User: The target is a MerR family transcriptional regulator from Leuconostoc: MQNYSISELARIFKITKYTIRHYVDEGLLSPEKNSVSGYYTFSETDLYRLYQILTFRKIGYAVKDIKKLFEQDNFTDVFRVAEAKVQDQINSLLATKRTIHTIIQSQENTKFDKIAFAERDDRFFNKCQTICWQRNS

The starting design is a 76-residue minibinder: SELEEEAEASFETPEELEVYRQLRDEGRRKMEETGASFSEVFIDLLNSLVAQNPELSDVADKVMEVIAEMYRKLNQ

The two are predicted to dock like this:
């Protein structure tokens, strides 16, 4: 069974050592601590636990909510809820993308009108360009 | 302030100091917007930096330690 230092974990997961210490302080990780040196050693089980913590953080769970999840023995319902939350985020982003697409289409029509008018501009019709903006708004 | 001067004095290079200042300012702004603790705000910010720039891991650890110490002293 391989053991890992805090520096090795930080490198593996591409996070700060402070983050790992924070999760130890919050009780999310329980590495062995050398009573003389004070160094932590992390097992492969601790690596898996850190992976789970980081996954839930990425989904948007607060540290206190992750603690509650780990107090449960059955993760199946937990992961179903997490998947549903991710699906809701995907659906929201898709809706936002559709809204942006609609705005782009509206602006492309207005932009073509402004470009065509500006190319025919006879030097003093800024007033006409303003009117075209108002009609398209 | 004396705490901010101490924090900035911890950095030996202009590059480190610039990273510190940008993260300090963004973190304060996010704390005001969300009410979240300095730990959660700065942990997320620094981990995002390290995820995209692994070579900055040591700098990020130093910045986080300086910020944590500054907030610890502010709460005394």
């Amino acid at each position: 069974m391989q053991n890992y230092s805090i520096s090795e974990l930080a490198r593996i997961f591409k996070i700060t050592k402070y983050t790992i210490r924070h999760y130890v302080d919050e009780g999310l990780l329980s590495p062995e601590k050398n009573s003389v040196s004070g160094y932590y050693t992390f097992s492969e089980t601790d690596l898996y636990r850190l992976y789970q913590i980081l996954t839930f953080r990425k989904i948007g769970y607060a540290v206190k909510d992750i603690k509650k999840l780990f107090e449960q023995d059955n993760f199946t319902d937990v992961f179903r809820v997490a998947e549903a939350k991710v699906q809701d985020q995907i659906n929201s982003l898709l809706a936002t993308k559709r809204t942006i697409h609609t705005i782009i289409q509206s602006q492309e029509n207005t932009k073509f009108d402004k470009i065509a008018f500006a190319e025919r501009d006879d030097r003093f019709f800024n007033k006409c360009q303003t009117i075209c903006w108002q009609r398209n708004s | 302030s004396e705490l901010e001067e101490e924090a900035e004095a911890s950095f030996e290079t202009p590059e480190e100091l610039e990273v510190y200042r940008q993260l300090r300012d963004e973190g304060r702004r996010k704390m005001e917007e969300t009410g979240a603790s300095f730990s959660e705000v700065f942990i997320d910010l620094l981990n995002s930096l390290v995820a995209q720039n692994p070579e900055l891991s040591d700098v990020a650890d130093k910045v986080m330690e300086v910020i944590a110490e500054m907030y610890r002293k502010l709460n005394q």

How does it sit?

Model: It rests its third and fourth helices against the target, mainly along the stretch from K14 to H22, and also reaches target R57. Nothing here is measured: all structures and binding effects are computed.

User: Each round makes substitutions in the binder's parent sequence, the best design so far. In helix 3, N47 packs against target I15 and T19 and hydrogen-bonds to T19 and the T16 backbone, while V50 touches target K14 and I15. How would N47D with V50Y change the interaction?

Model: It is predicted to weaken it, so the parent stays. No reliable pose emerges. Aspartate lacks asparagine's hydrogen-bond donor, and tyrosine may be too bulky.

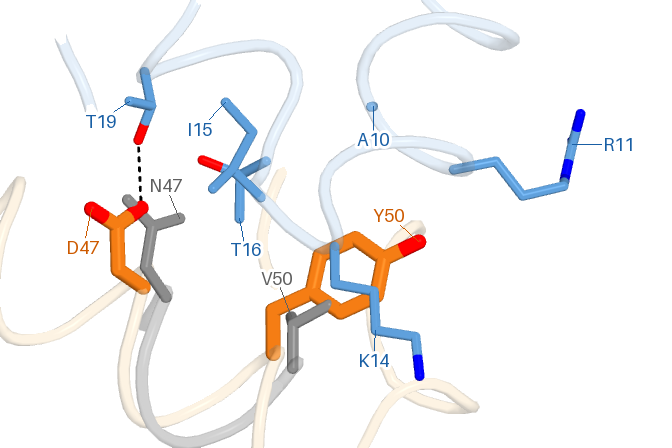
N47D and V50Y near target K14, I15, T16 and T19, with old side chains gray, new ones orange and target residues blue. Each close-up shows one of several predicted models, with close polar atoms joined by dashes; the description keeps to bonds found in a majority of the models.

User: In helix 4, M64 lies against target Y18 and E65 forms a salt bridge with target R21. Is M64D with E65A worth pursuing?

Model: No, predicted binding is far worse, with no dependable pose. Putting charge against an aromatic ring and removing the bridging acid could both hurt.

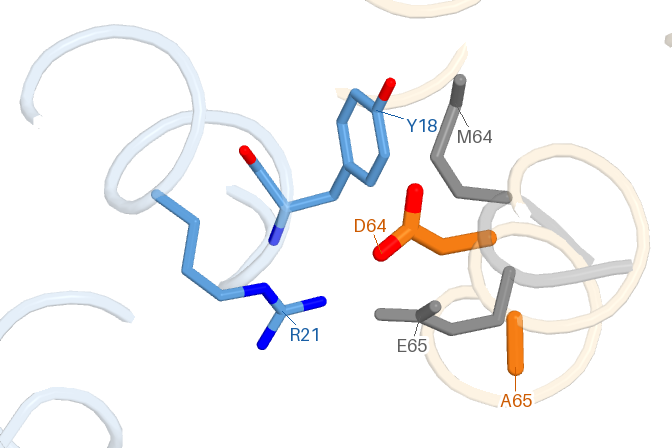
M64D and E65A laid onto the earlier pose, beside target Y18 and R21.

User: A51 in helix 3 grazes target K14. D61 in helix 4 contacts target T16 and K17, hydrogen-bonding to the K17 backbone. Does A51G with D61H weaken or strengthen the association?

Model: It weakens it greatly in the prediction, leaving the placement uncertain. Histidine may suit that backbone less than a carboxylate does, and glycine may loosen the helix.

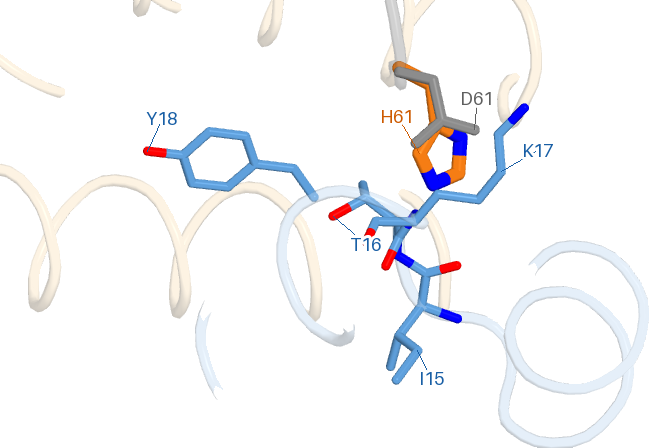
D61H laid onto the earlier pose, near target T16, K17 and Y18.

User: In helix 3, E40 brushes target R57 and V63, and I43 packs against target Y18, T19 and H22. What would E40D with I43Q do?

Model: It is expected to strengthen binding greatly, and this becomes the parent sequence. D40 packs against target R57, adding a salt bridge and a backbone hydrogen bond. Q43 keeps target Y18 and H22 but leaves T19. Binder N47 loses its packing on T19 but gains a hydrogen bond to T16, while binder D61 bonds to the Y18 backbone and E65 meets its side chain. The shorter acid and polar glutamine may seat both helices better, though their effects can't be separated.

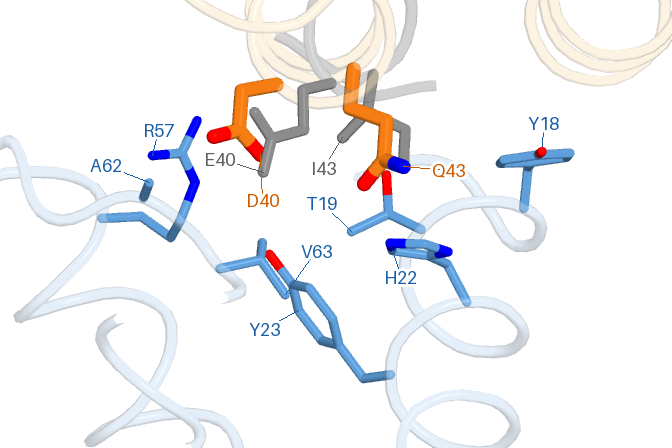
I43Q and E40D near target Y18, H22, R57 and V63.

User: Also in helix 3, D44 makes a salt bridge with target R57, and L46 skims target T16. Is D44Y with L46I worth pursuing?

Model: No, it is modelled to bind far worse and has no trustworthy pose. Tyrosine cannot replace the charge pairing, a plausible cause, though isoleucine may contribute.

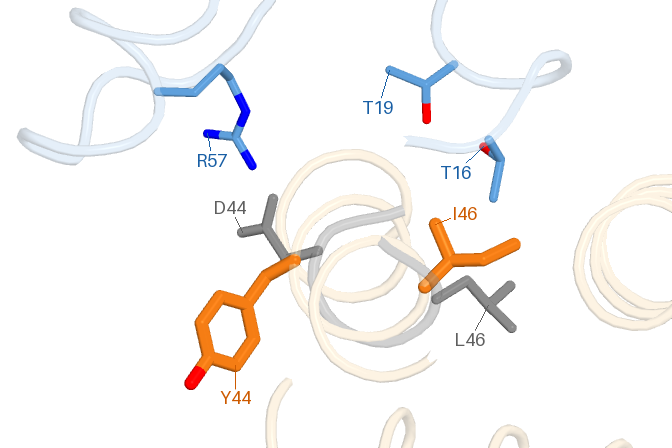
D44Y and L46I laid onto the earlier pose, near target T16, T19 and R57.

User: L46 skims target T16, while D61 touches T16 and K17 and bonds to the target backbone at K17 and Y18. Does L46A with D61E weaken or strengthen the association?

Model: It strengthens it in the prediction, making this the new parent. Both positions keep their contacts. Binder S39 gains a hydrogen bond to target H22, and D40 gains one to the target V63 backbone while losing its salt bridge. A smaller residue at 46 may let the helix settle, but that is an inference.

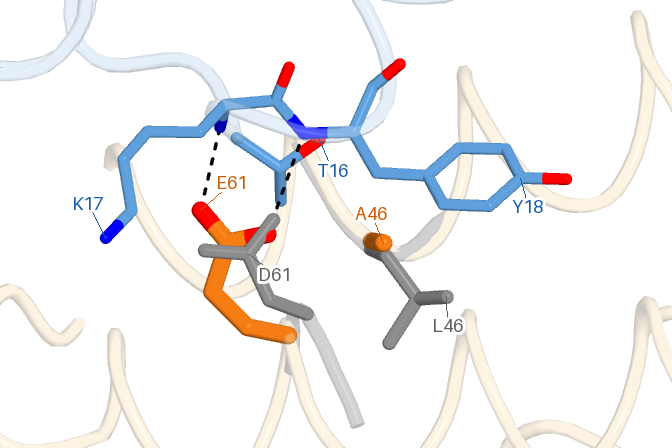
D61E and L46A beside target T16, K17 and Y18.

User: D40 holds target R57 and the V63 backbone, and E61 the target backbone at K17 and Y18. How would D40P with E61Q affect binding?

Model: It should weaken it sharply, and the computed pose is unreliable. Proline removes D40's carboxylate and backbone NH, while neutral glutamine probably grips backbone NH groups less well.

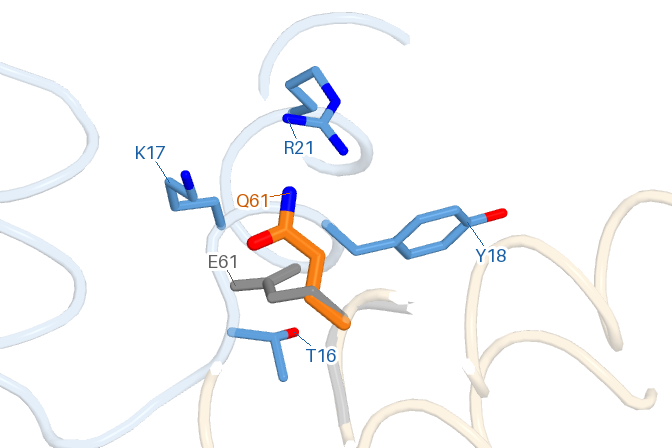
E61Q laid onto the earlier pose, near target T16, K17 and Y18.

User: F42 in helix 3 has no lasting target contact, while E61 touches target T16, K17 and Y18. Is F42H with E61D worth pursuing?

Model: Not for binding, which is predicted to be about the same, so the parent stays. H42 makes no steady contact either. D61 loses target T16 but keeps the backbone hydrogen bonds, which may matter more.

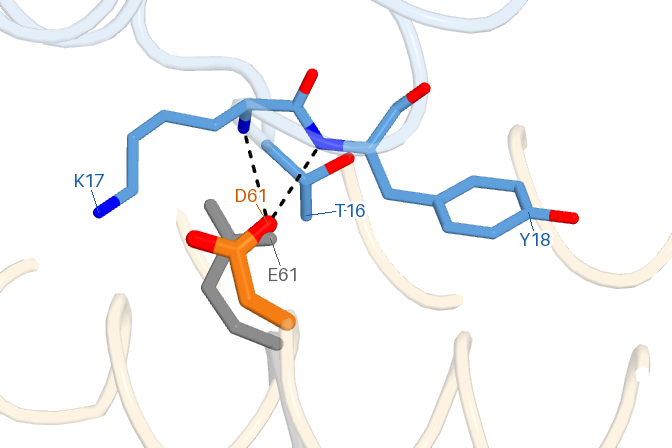
E61D beside target T16, K17 and Y18.

User: E4 in helix 1 is off the interface. Does E4D, with the same E61D substitution, weaken or strengthen the association?

Model: It is predicted to do neither. D4 stays off the target, and D61 again keeps the backbone bonds, so either acid seems to serve.

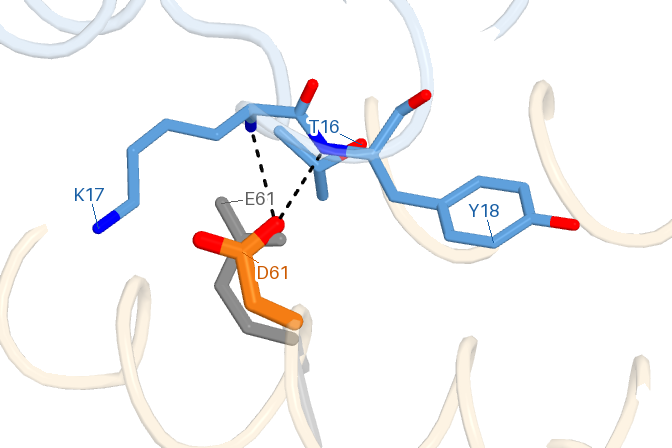
E61D near target T16, K17 and Y18.

User: Q43 packs against target Y18 and H22, and A46 just reaches target T16. How would Q43S with A46Q change things?

Model: Predicted binding weakens greatly, without a convincing pose. Serine may be too short to cover the rings, and glutamine may crowd position 46.

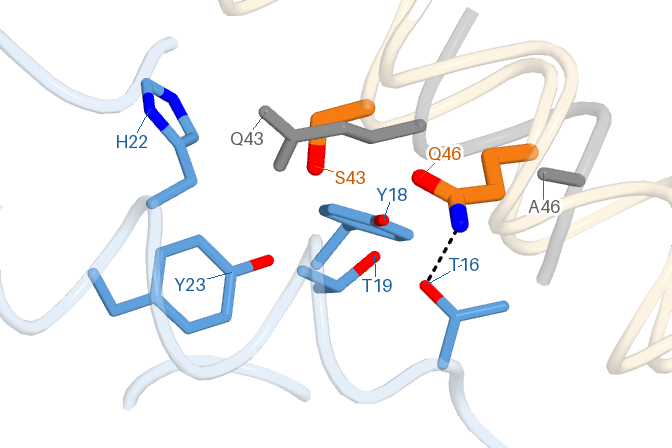
Q43S and A46Q near target T16, Y18 and H22.

User: Neither E32 in helix 2 nor I67 in helix 4 steadily touches the target. Is E32A with I67F worth pursuing?

Model: Not for binding; the prediction barely moves. Both stay off the interface, and binder D40 regains its salt bridge with target R57 without evident benefit.

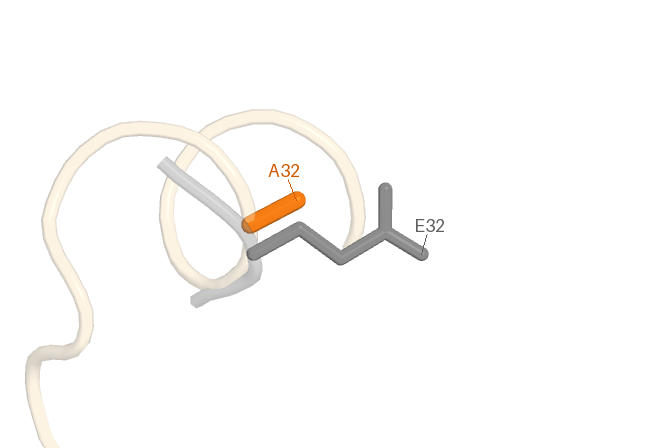
E32A, with no target residue close enough to draw.

User: D44 pairs with target R57, and V50 now only grazes target K14, I15 and T16. Does D44E with V50I weaken or strengthen the association?

Model: It weakens it greatly in the model. I50 packs against target K14 and T16, and Q43 reaches target T19, but E44 loses the salt bridge and D40 its bond to target V63. The bridge may need aspartate's exact length, or isoleucine may shift the helix.

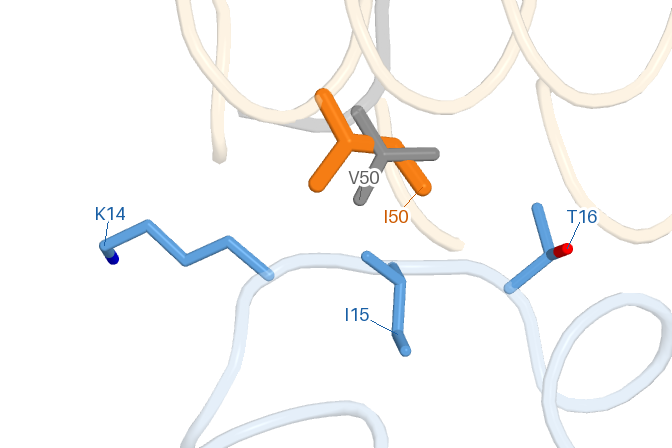
V50I beside target K14, I15 and T16.

User: Q43 sits on target Y18 and H22, while N47 touches target I15 and hydrogen-bonds to T16 and T19. What would Q43I with N47Q do?

Model: It is expected to weaken binding greatly. I43 adds target T19, and D40 gains target A62 and the R57 salt bridge. However, Q47 keeps only its I15 packing, binder S39 loses target H22, and E65 leaves target Y18. Glutamine probably overshoots asparagine's hydrogen-bond partners, though I43 may share the blame.

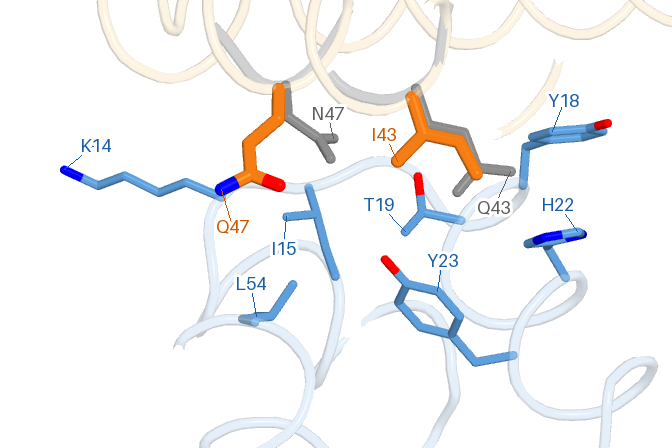
Q43I and N47Q, with the old binder laid onto the new pose, near target I15, Y18, T19 and H22.

User: Y71 and N75 in helix 4 lack steady target contacts. Is Y71D with N75H worth pursuing?

Model: Not for binding, which is modelled as essentially unchanged. Neither new residue engages the target, though D40's salt bridge with target R57 reappears.

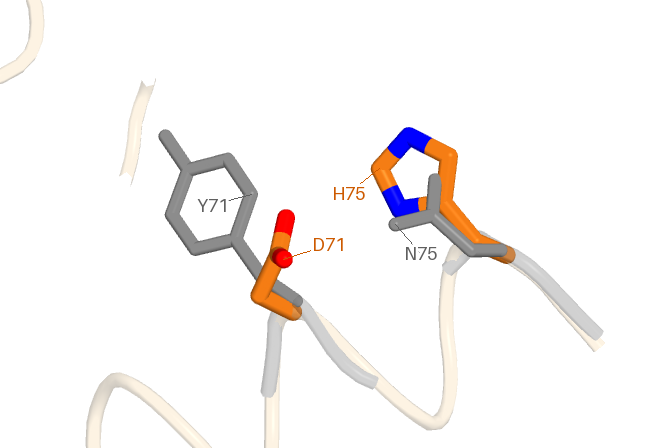
Y71D and N75H, with no target residue close enough to draw.

User: E32 is off the interface, and E61 meets target T16, K17 and Y18. Does E32A with E61D weaken or strengthen the association?

Model: Neither, by the prediction. A32 stays clear, and D61 gives up target T16 while preserving the backbone bonds.

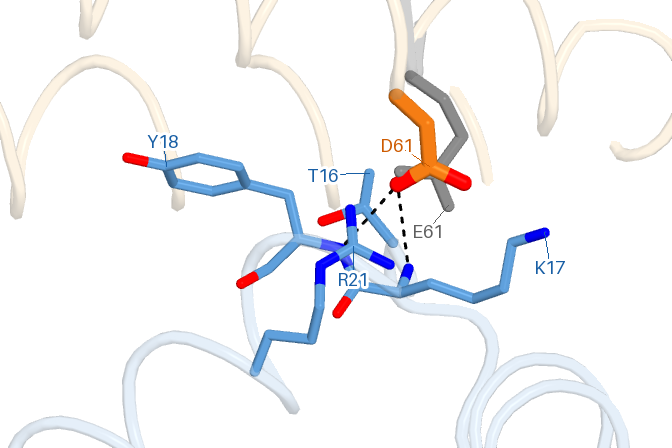
E61D near target T16, K17, Y18 and R21.

User: D44 bridges to target R57, while E65 bridges to target R21 and touches Y18. How would D44E with E65N change the interaction?

Model: It is predicted to weaken it severely, and no clear pose forms. Both arginine pairings are probably disrupted, one by added length and the other by lost charge.

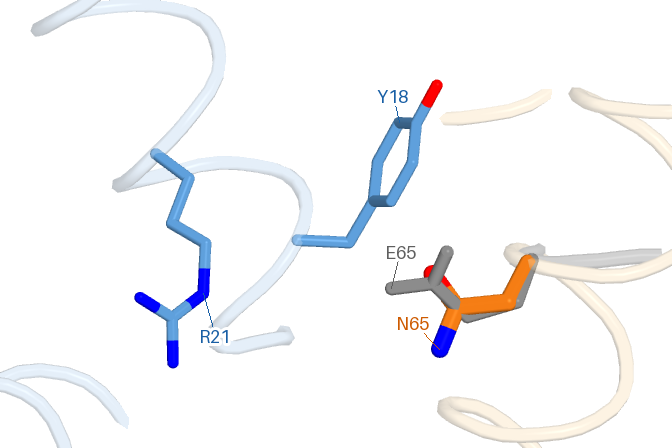
E65N beside target Y18 and R21.

User: Q43 contacts target Y18 and H22, and A46 brushes target T16. Is Q43I with A46L worth pursuing?

Model: No, computed binding is far worse. Packing grows: I43 adds target T19, L46 presses on target T16 and Y18, V50 on T16, and D40 on target A62, with its R57 bridge restored. But hydrogen bonds vanish from binder S39 to target H22, N47 to T16, and E61 to the Y18 backbone. The greasy side chains may hold these polar partners apart.

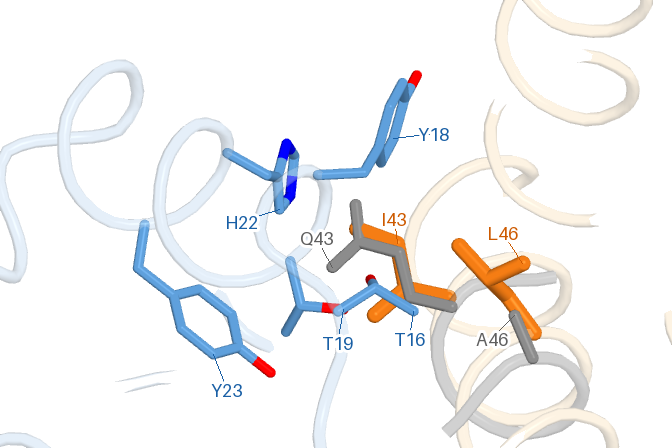
Q43I and A46L near target T16, Y18, T19 and H22.

User: Which design comes out best?

Model: The one carrying E40D, I43Q, L46A and D61E, with a confidently modelled interface and far better predicted binding than the start: SELEEEAEASFETPEELEVYRQLRDEGRRKMEETGASFSDVFQDLANSLVAQNPELSDVAEKVMEVIAEMYRKLNQ

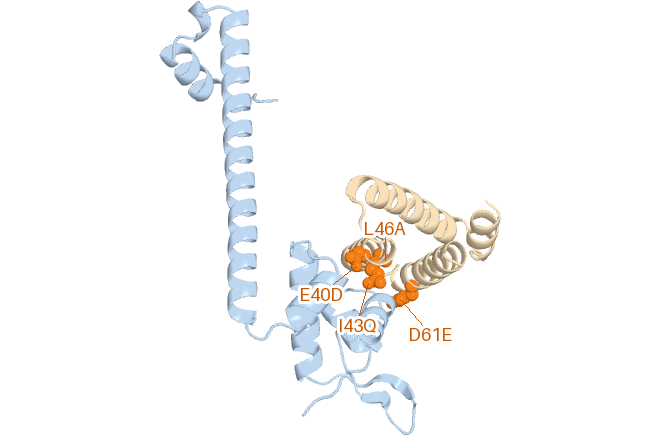
The final complex, with the target pale blue, the binder pale orange and side chains that differ from the start as orange spheres.

User: What does this target want from a binder?

Model: The predictions favor closely fitted polar groups, though paired substitutions leave individual credit uncertain. On helix 3, that means S39 bonding to target H22, aspartates at 40 and 44 by target R57, Q43 against target Y18 and H22, a small residue at 46, and N47 bonding to target T16 and T19. On helix 4, they favor either acid at 61 for the target backbone at K17 and Y18, M64 and A68 against target Y18, and E65 for target R21.

Substitutions away from the interface offer little predicted gain. The predictions argue against removing those acids, lengthening 44 or 47, adding bulk at 46 or 50, and trading hydrogen bonds for hydrophobic packing.